# A helical minibinder on the sheet of Glr0227

A phenylalanine on a β-strand marks the binding site on Glr0227, a protein from the Terrabacteria group. Hydrophobic side chains surround it, with charged and polar residues toward the edges. The binder is a helical protein of 74 residues.

Target sequence: MSAELNRKLALQTLERAFNQGDVSVFDEVMPARGVDHQEAPGTDMLSHLKEVVPMMRRAFPDLHFEVHHVLAEGDIVAFHSTMTGTHLGVYDIGPFRNLPPTGRRIKMRHMHFLRWQDGKNTDLWHLMDTASLMRQLTAPESAAPPVNS

Starting binder sequence: MEELRRRTLEVNEEVFRLLEKLGGGEDLRQALGGMAEFIRNLKSEIILRLIYEGLQEMEKDYREMVEIVERRRR

A model of the two together, with the target as the first chain:
């Protein structure tokens, strides 16, 4: 029962925040002291996500996550998804920070792992294939057939 | 289960080592430890297998990208 509720809340949160740009949903589902395990100790998960999601949507204004699998077991919800978008702004993360918008359509696999306690998302782990993203954004265009040749 | 967990921890360590070569910051040690702790304590074999398969795909892609970057530096 609680795993089913956690699954429902997790999917609703992903849809509202990432697919619709409504980051206020994080205030609804996250405690004041949640942990993003991919960030420095002391980083406030709620504040961090409220900055990261709009940044992602500025880089990819048509950002969309398609969820392929959702697993809920115990206090963990896991989902496997594909992020799609068109690179129309600066993706302000790591090596992408210095890459001007390329106009390319991208497709990147994501996995999210969320711990839920009493209807609140207390912990986040995630895996993103940023090497695949970099390859897609820097692949030679000269291999494509010429237009009007 | 224990073998799958051990192999998953090994691939996780390699993926983060490769990420470091691609310019990961000082937060990489925290991310490596956080994911490793998650894997060590995870009781779901199905979720663990999902992590293992995802990490294997990432390792392949990260290794390929590291080769490109290191070739450019030489």

The binder's second and third helices both rest on this residue, target Phe113, and the loop between them meets target Glu73. All structures and binding effects here are computed, not measured. Each round makes one edit to the baseline, the best design so far.

## The hydrophobic face of the sheet

Round 1 edits binder methionine 35 to tryptophan, and the model expects binding to fall sharply. From the second helix, Met35 lies against target Phe113, Trp125 and Leu127. Tryptophan trades Trp125 for His126, and binder Leu50 loses target His80, suggesting that the rigid ring disturbs the fit beyond its own position.

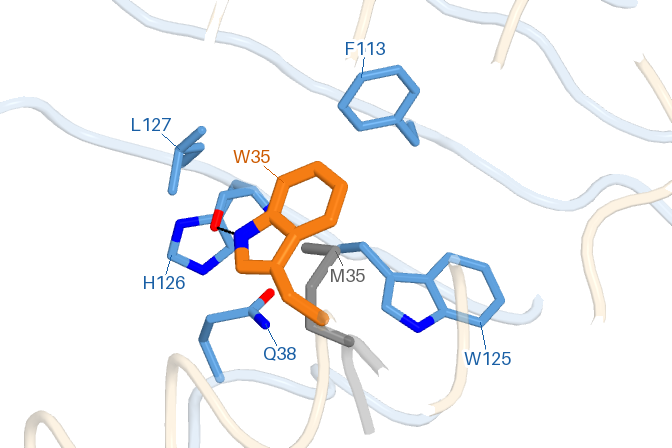
Binder methionine 35 (gray) to tryptophan (orange), with target Phe113, Trp125, His126 and Leu127 (blue). Each close-up shows one of several predicted models, with close polar atoms joined by dashes; the description keeps to bonds found in a majority of the models.

In round 2, the methionine 58 to valine variant is predicted to bind about as well as the baseline. This third-helix position keeps target Asp129 but gives up Leu127, and binder Leu50 leaves target His80. These losses appear to cost little, but without a gain, methionine stays.

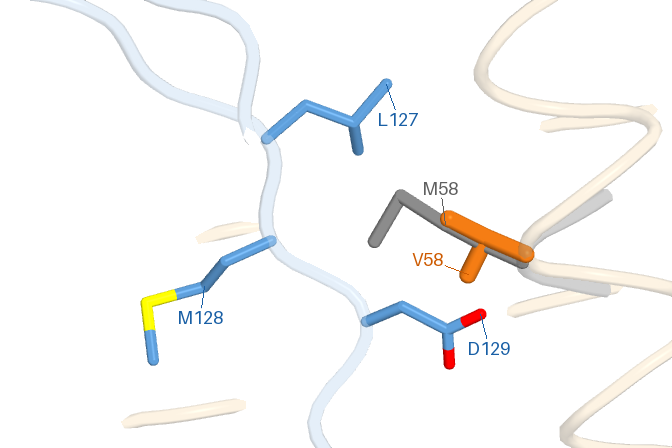
Methionine 58 to valine, beside target Leu127, Met128 and Asp129.

With isoleucine 51 to alanine in round 3, the binder likely ranks above the baseline in predicted binding. Both side chains touch target Phe113 from the third helix, so the contacts alone do not explain the gain. Perhaps the smaller one lets the helix settle more comfortably over the ring. Ala51 is carried forward.

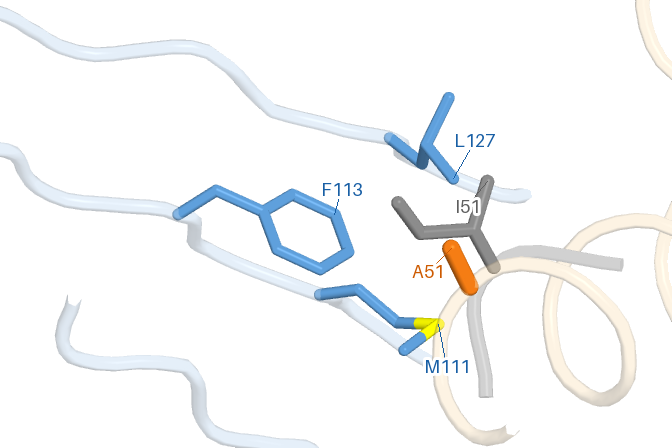
Isoleucine 51 to alanine, facing target Met111, Phe113 and Leu127.

## The polar margins

Per the model, glycine 34 to asparagine in round 4 probably leaves affinity about the same. Gly34, in the binder's second helix, makes a backbone hydrogen bond to target Trp125. Asparagine instead leans on target His37 and bonds to its backbone, apparently an even exchange. The baseline keeps glycine.

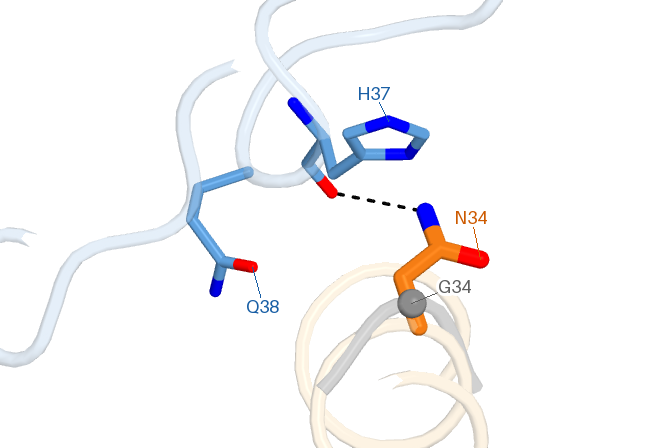
Glycine 34 to asparagine, near target His37 and Gln38.

In round 5, serine 44 to valine is predicted to be highly detrimental to binding. Ser44 sits in the binder's loop and hydrogen-bonds to target Glu73. Valine has no hydroxyl to offer the carboxylate, a plausible cause, although the variant cannot be placed reliably on the target. Serine stays.

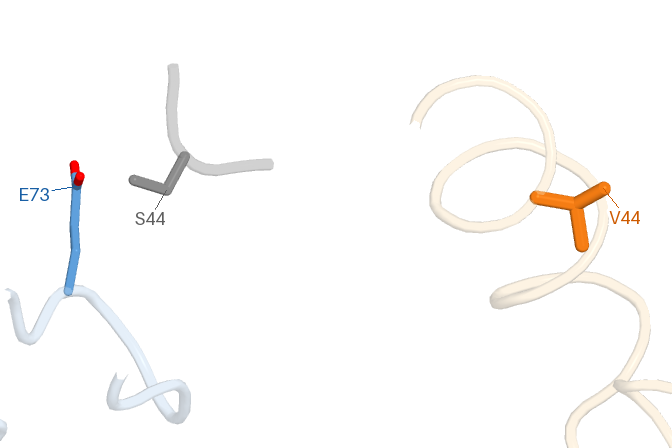
Serine 44 to valine, overlaid on the baseline's pose beside target Glu73.

Round 6 changes the binder by glutamate 64 to isoleucine, with no net effect expected on binding. In this baseline, Glu64 on the third helix only grazes target Arg135, so its charge may matter little. Isoleucine and binder Ile68 both settle against that arginine, while binder Tyr62 loses target Asp129. The edit is not kept.

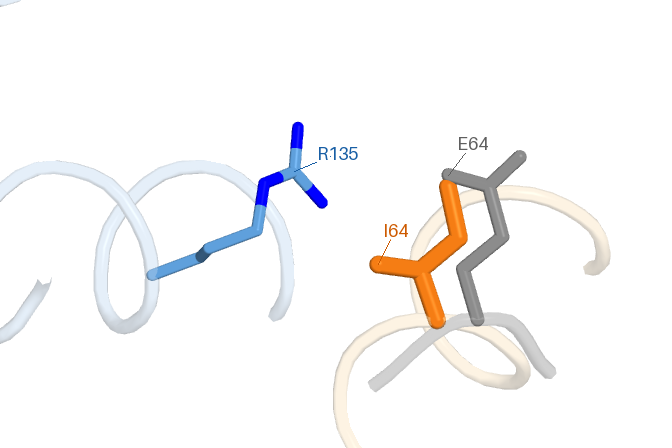
Glutamate 64 to isoleucine, next to target Arg135.

## The aromatic patch and its surroundings

For methionine 35 to threonine in round 7, the model expects binding to fall. Threonine hydrogen-bonds to target Gln38 but no longer reaches Phe113, Trp125 or Leu127. Taken with the tryptophan result, this suggests that the position needs both hydrophobic reach and flexibility. Met35 remains.

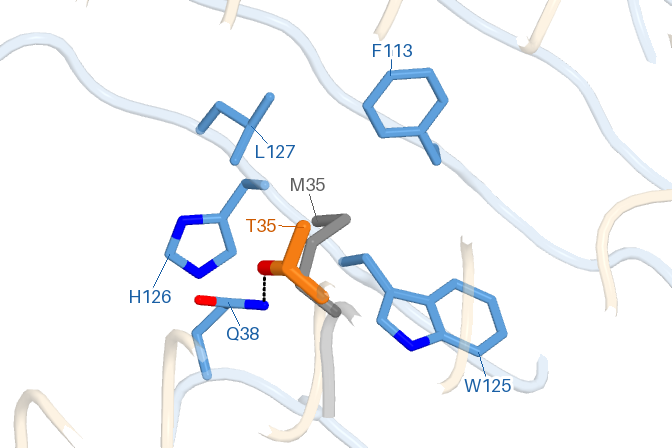
Methionine 35 to threonine, with target Gln38, Phe113, Trp125 and Leu127.

The glutamate 57 to tyrosine variant of round 8 is judged equivalent to the baseline in computed binding. Glu57, on the binder's third helix, forms a salt bridge with target Arg109. Tyrosine gives up the charge pairing but still lies against the arginine, where an aromatic ring may compensate. Glutamate is retained.

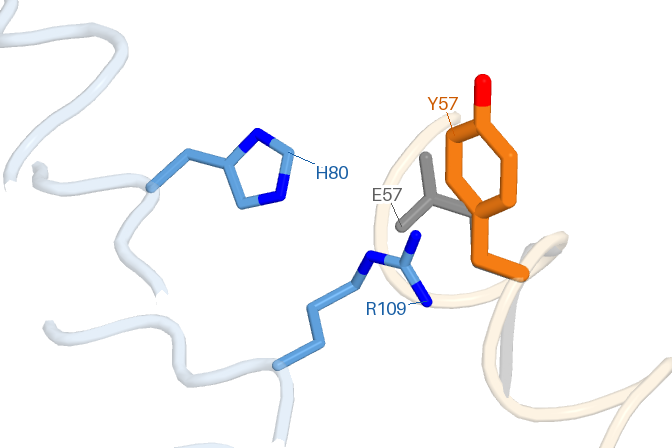
Glutamate 57 to tyrosine, near target His80 and Arg109.

With glutamine 30 to valine in round 9, predicted binding ranks alongside the baseline's. This second-helix position shifts from Pro41 to Glu39 within a target loop, and binder Met35 loses target Trp125. Neither change seems to weigh much, and the baseline stands.

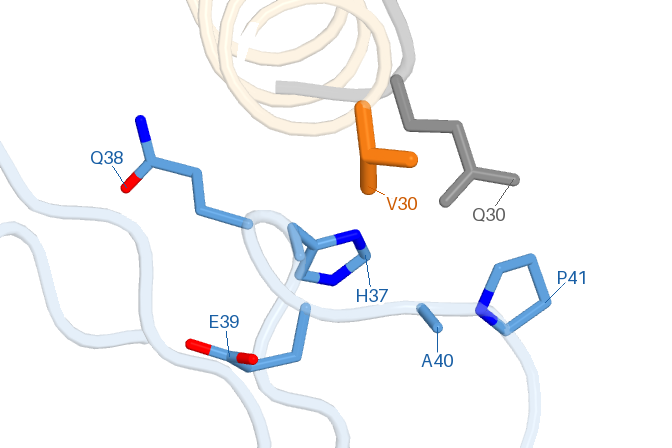
Glutamine 30 to valine, along the target loop from His37 to Pro41.

Per the model, phenylalanine 38 to threonine in round 10 probably lowers affinity a great deal. From the binder's second helix, Phe38 nestles among target Ile76, Phe113 and Trp125. The variant has no dependable placement, but a small polar side chain would presumably leave that hydrophobic patch unfilled. The edit is dropped.

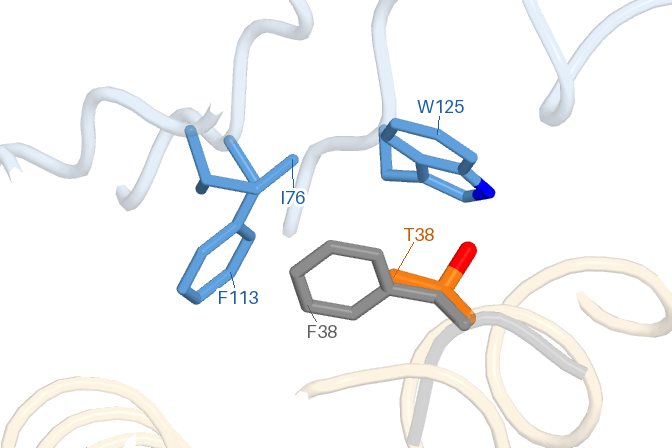
Phenylalanine 38 to threonine, overlaid on the baseline's pose with target Ile76, Phe113 and Trp125.

## The flanking target helix and loop

In round 11, methionine 65 to glutamate is predicted to be detrimental to binding. Met65, on the binder's third helix, only brushes target Ala131 and Arg135. Glutamate gains a salt bridge to Arg135, but binder Tyr62 loses its hydrogen bond to target Thr130. The new charge pair may not repay that loss, and methionine stays.

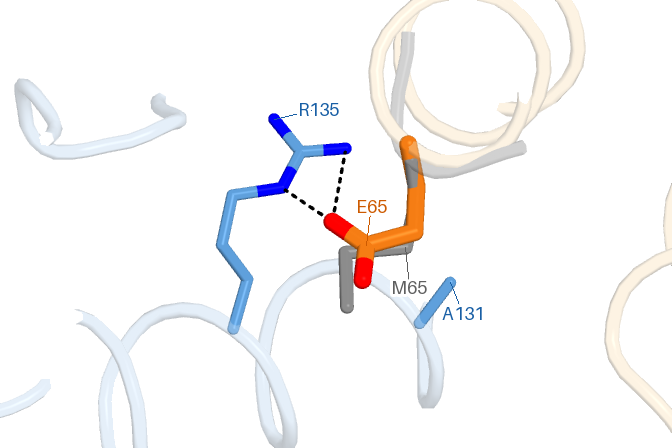
Methionine 65 to glutamate, beside target Ala131 and Arg135.

Round 12 changes alanine 31 to methionine, and no net effect on binding is predicted. The longer second-helix side chain turns a faint contact with target Gln38 into fuller packing, accompanied by a backbone hydrogen bond. Elsewhere, binder Ile68 gains target Arg135 and binder Tyr62 loses target Asp129. The added contact brings no evident benefit, so Ala31 remains.

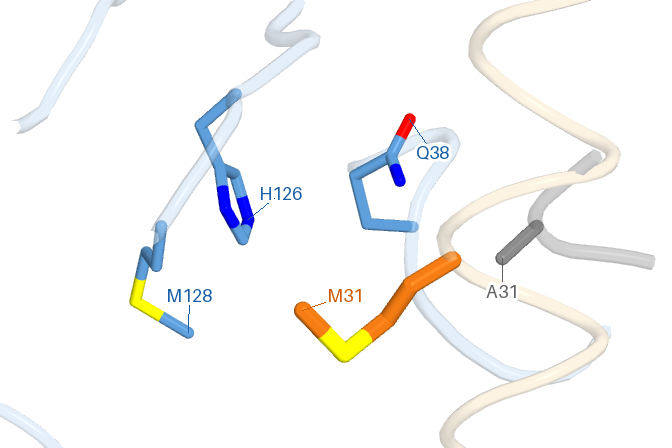
Alanine 31 to methionine, with target Gln38, His126 and Met128.

## The surface beneath the third helix

For leucine 55 to phenylalanine in round 13, the model expects binding to rise. Binder Leu55 reaches only target Leu127, whereas the ring spans Met111, Phe113 and Leu127, probably covering the hydrophobic sheet more completely.

Neighbors adjust as well: binder Met35 trades target Leu127 for His126, binder Leu50 gains target His69, and binder Met58 gains target Arg109. Binder Glu57 and Tyr62 lose their packing against target Arg109 and Asp129, respectively. Phe55 joins Ala51 in the baseline.

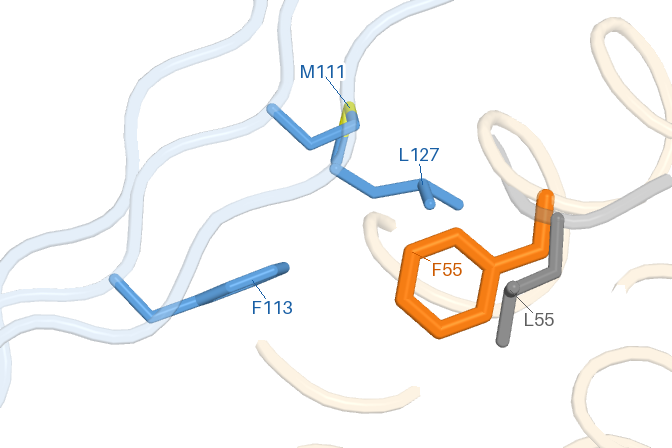
Leucine 55 to phenylalanine, over target Met111, Phe113 and Leu127.

In round 14, the methionine 58 to phenylalanine variant is judged equivalent to this baseline in modelled binding. Either side chain spans target Arg109 to Met111 and Leu127 to Asp129. Given the earlier valine result, the position appears tolerant of different hydrophobic shapes. Methionine is kept.

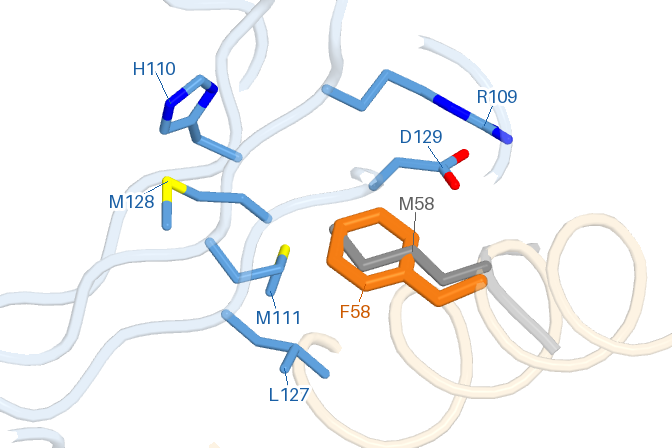
Methionine 58 to phenylalanine, with target Arg109 to Met111 and Leu127 to Asp129.

With tyrosine 62 to arginine in round 15, predicted binding ranks below the baseline's. Binder Tyr62 hydrogen-bonds to the backbones of target Met128 and Thr130 and to the Thr130 side chain, while resting on Ala131. Arginine keeps Met128 and Ala131 but loses Thr130. Binder Phe16 gains target Leu127, and binder Asp61 gains a salt bridge and a backbone hydrogen bond with target Arg135, apparently too little compensation. Tyrosine stays.

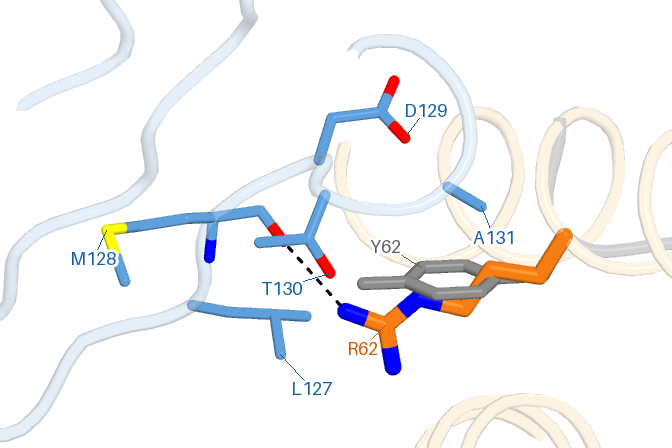
Tyrosine 62 to arginine, beside target Met128, Thr130 and Ala131.

## The loop contacts

Per the model, serine 44 to glutamate in round 16 probably lowers affinity severely. Glutamate still touches target Glu73 but loses the hydrogen bond and brings its negative charge near target Asp75. Binder Ile47 and Leu50 also lose target Leu71 and His80, respectively. Repulsion may contribute, though the missing serine hydroxyl is what this edit shares with valine. Ser44 remains.

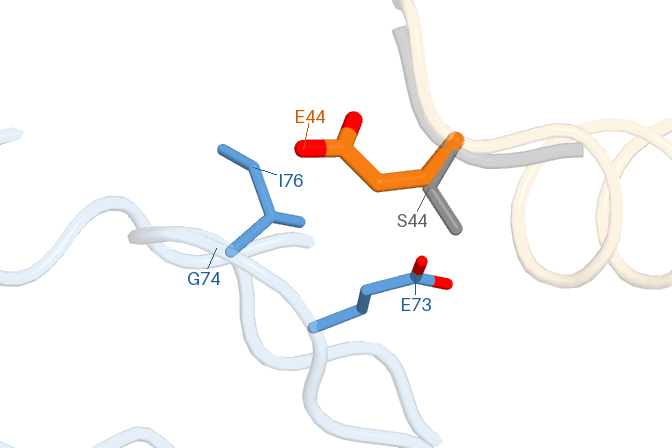
Serine 44 to glutamate, near target Glu73, Gly74 and Ile76.

In round 17, glutamine 30 to glutamate is predicted to be neutral for binding. Binder Gln30 rests on target Pro41, while glutamate only skims Pro41 and His37. As with valine, little seems to depend on this contact, and the baseline is unchanged.

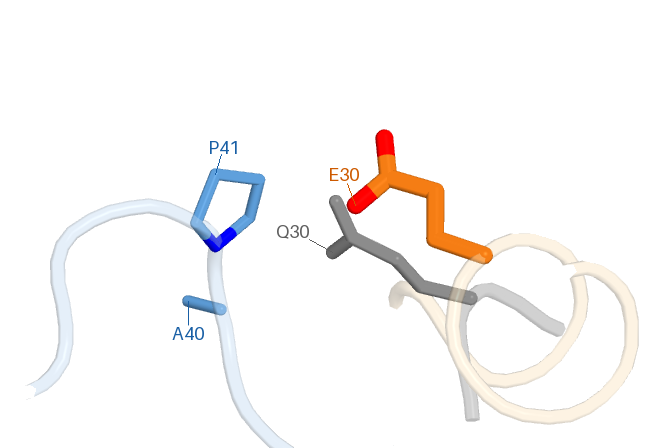
Glutamine 30 to glutamate, beside target Ala40 and Pro41.

## The interface as a whole

The best design carries isoleucine 51 to alanine and leucine 55 to phenylalanine. It ranks far above the start in predicted binding, and its interface is modelled with confidence.

Final binder sequence: MEELRRRTLEVNEEVFRLLEKLGGGEDLRQALGGMAEFIRNLKSEIILRLAYEGFQEMEKDYREMVEIVERRRR

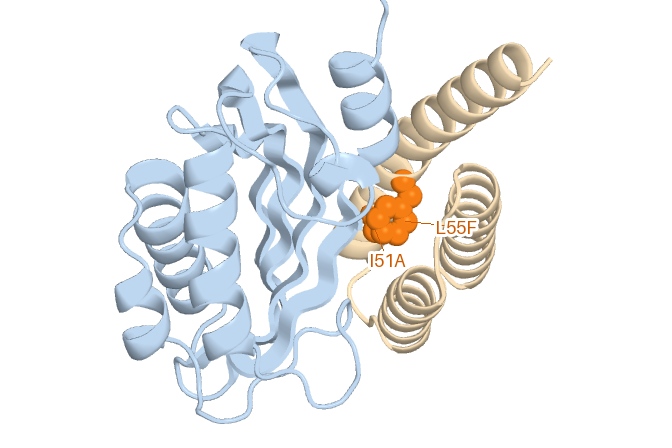
The final complex, with the target pale blue, the binder pale orange, and Ala51 and Phe55 as orange spheres.

The predictions favor well-fitted hydrophobic cover around target Phe113: aromatic rings at binder positions 38 and 55, a flexible methionine at 35 and a small side chain at 51. Binder Ile47 and Leu50 extend that cover across the sheet, though neither is tested by an edit. At the margins, the predictions favor binder Ser44 bonding to target Glu73 and binder Tyr62 bonding to target Thr130, with methionine preferred to glutamate at 65.

Binder positions 30, 31, 34, 57, 58 and 64 tolerate the edits tried without predicted gain. The edits to avoid most are tryptophan at 35, threonine at 38, and valine or glutamate at 44. Threonine at 35 and arginine at 62 are also disfavored, suggesting that a new polar contact should be weighed against whatever packing or hydrogen bonding it displaces.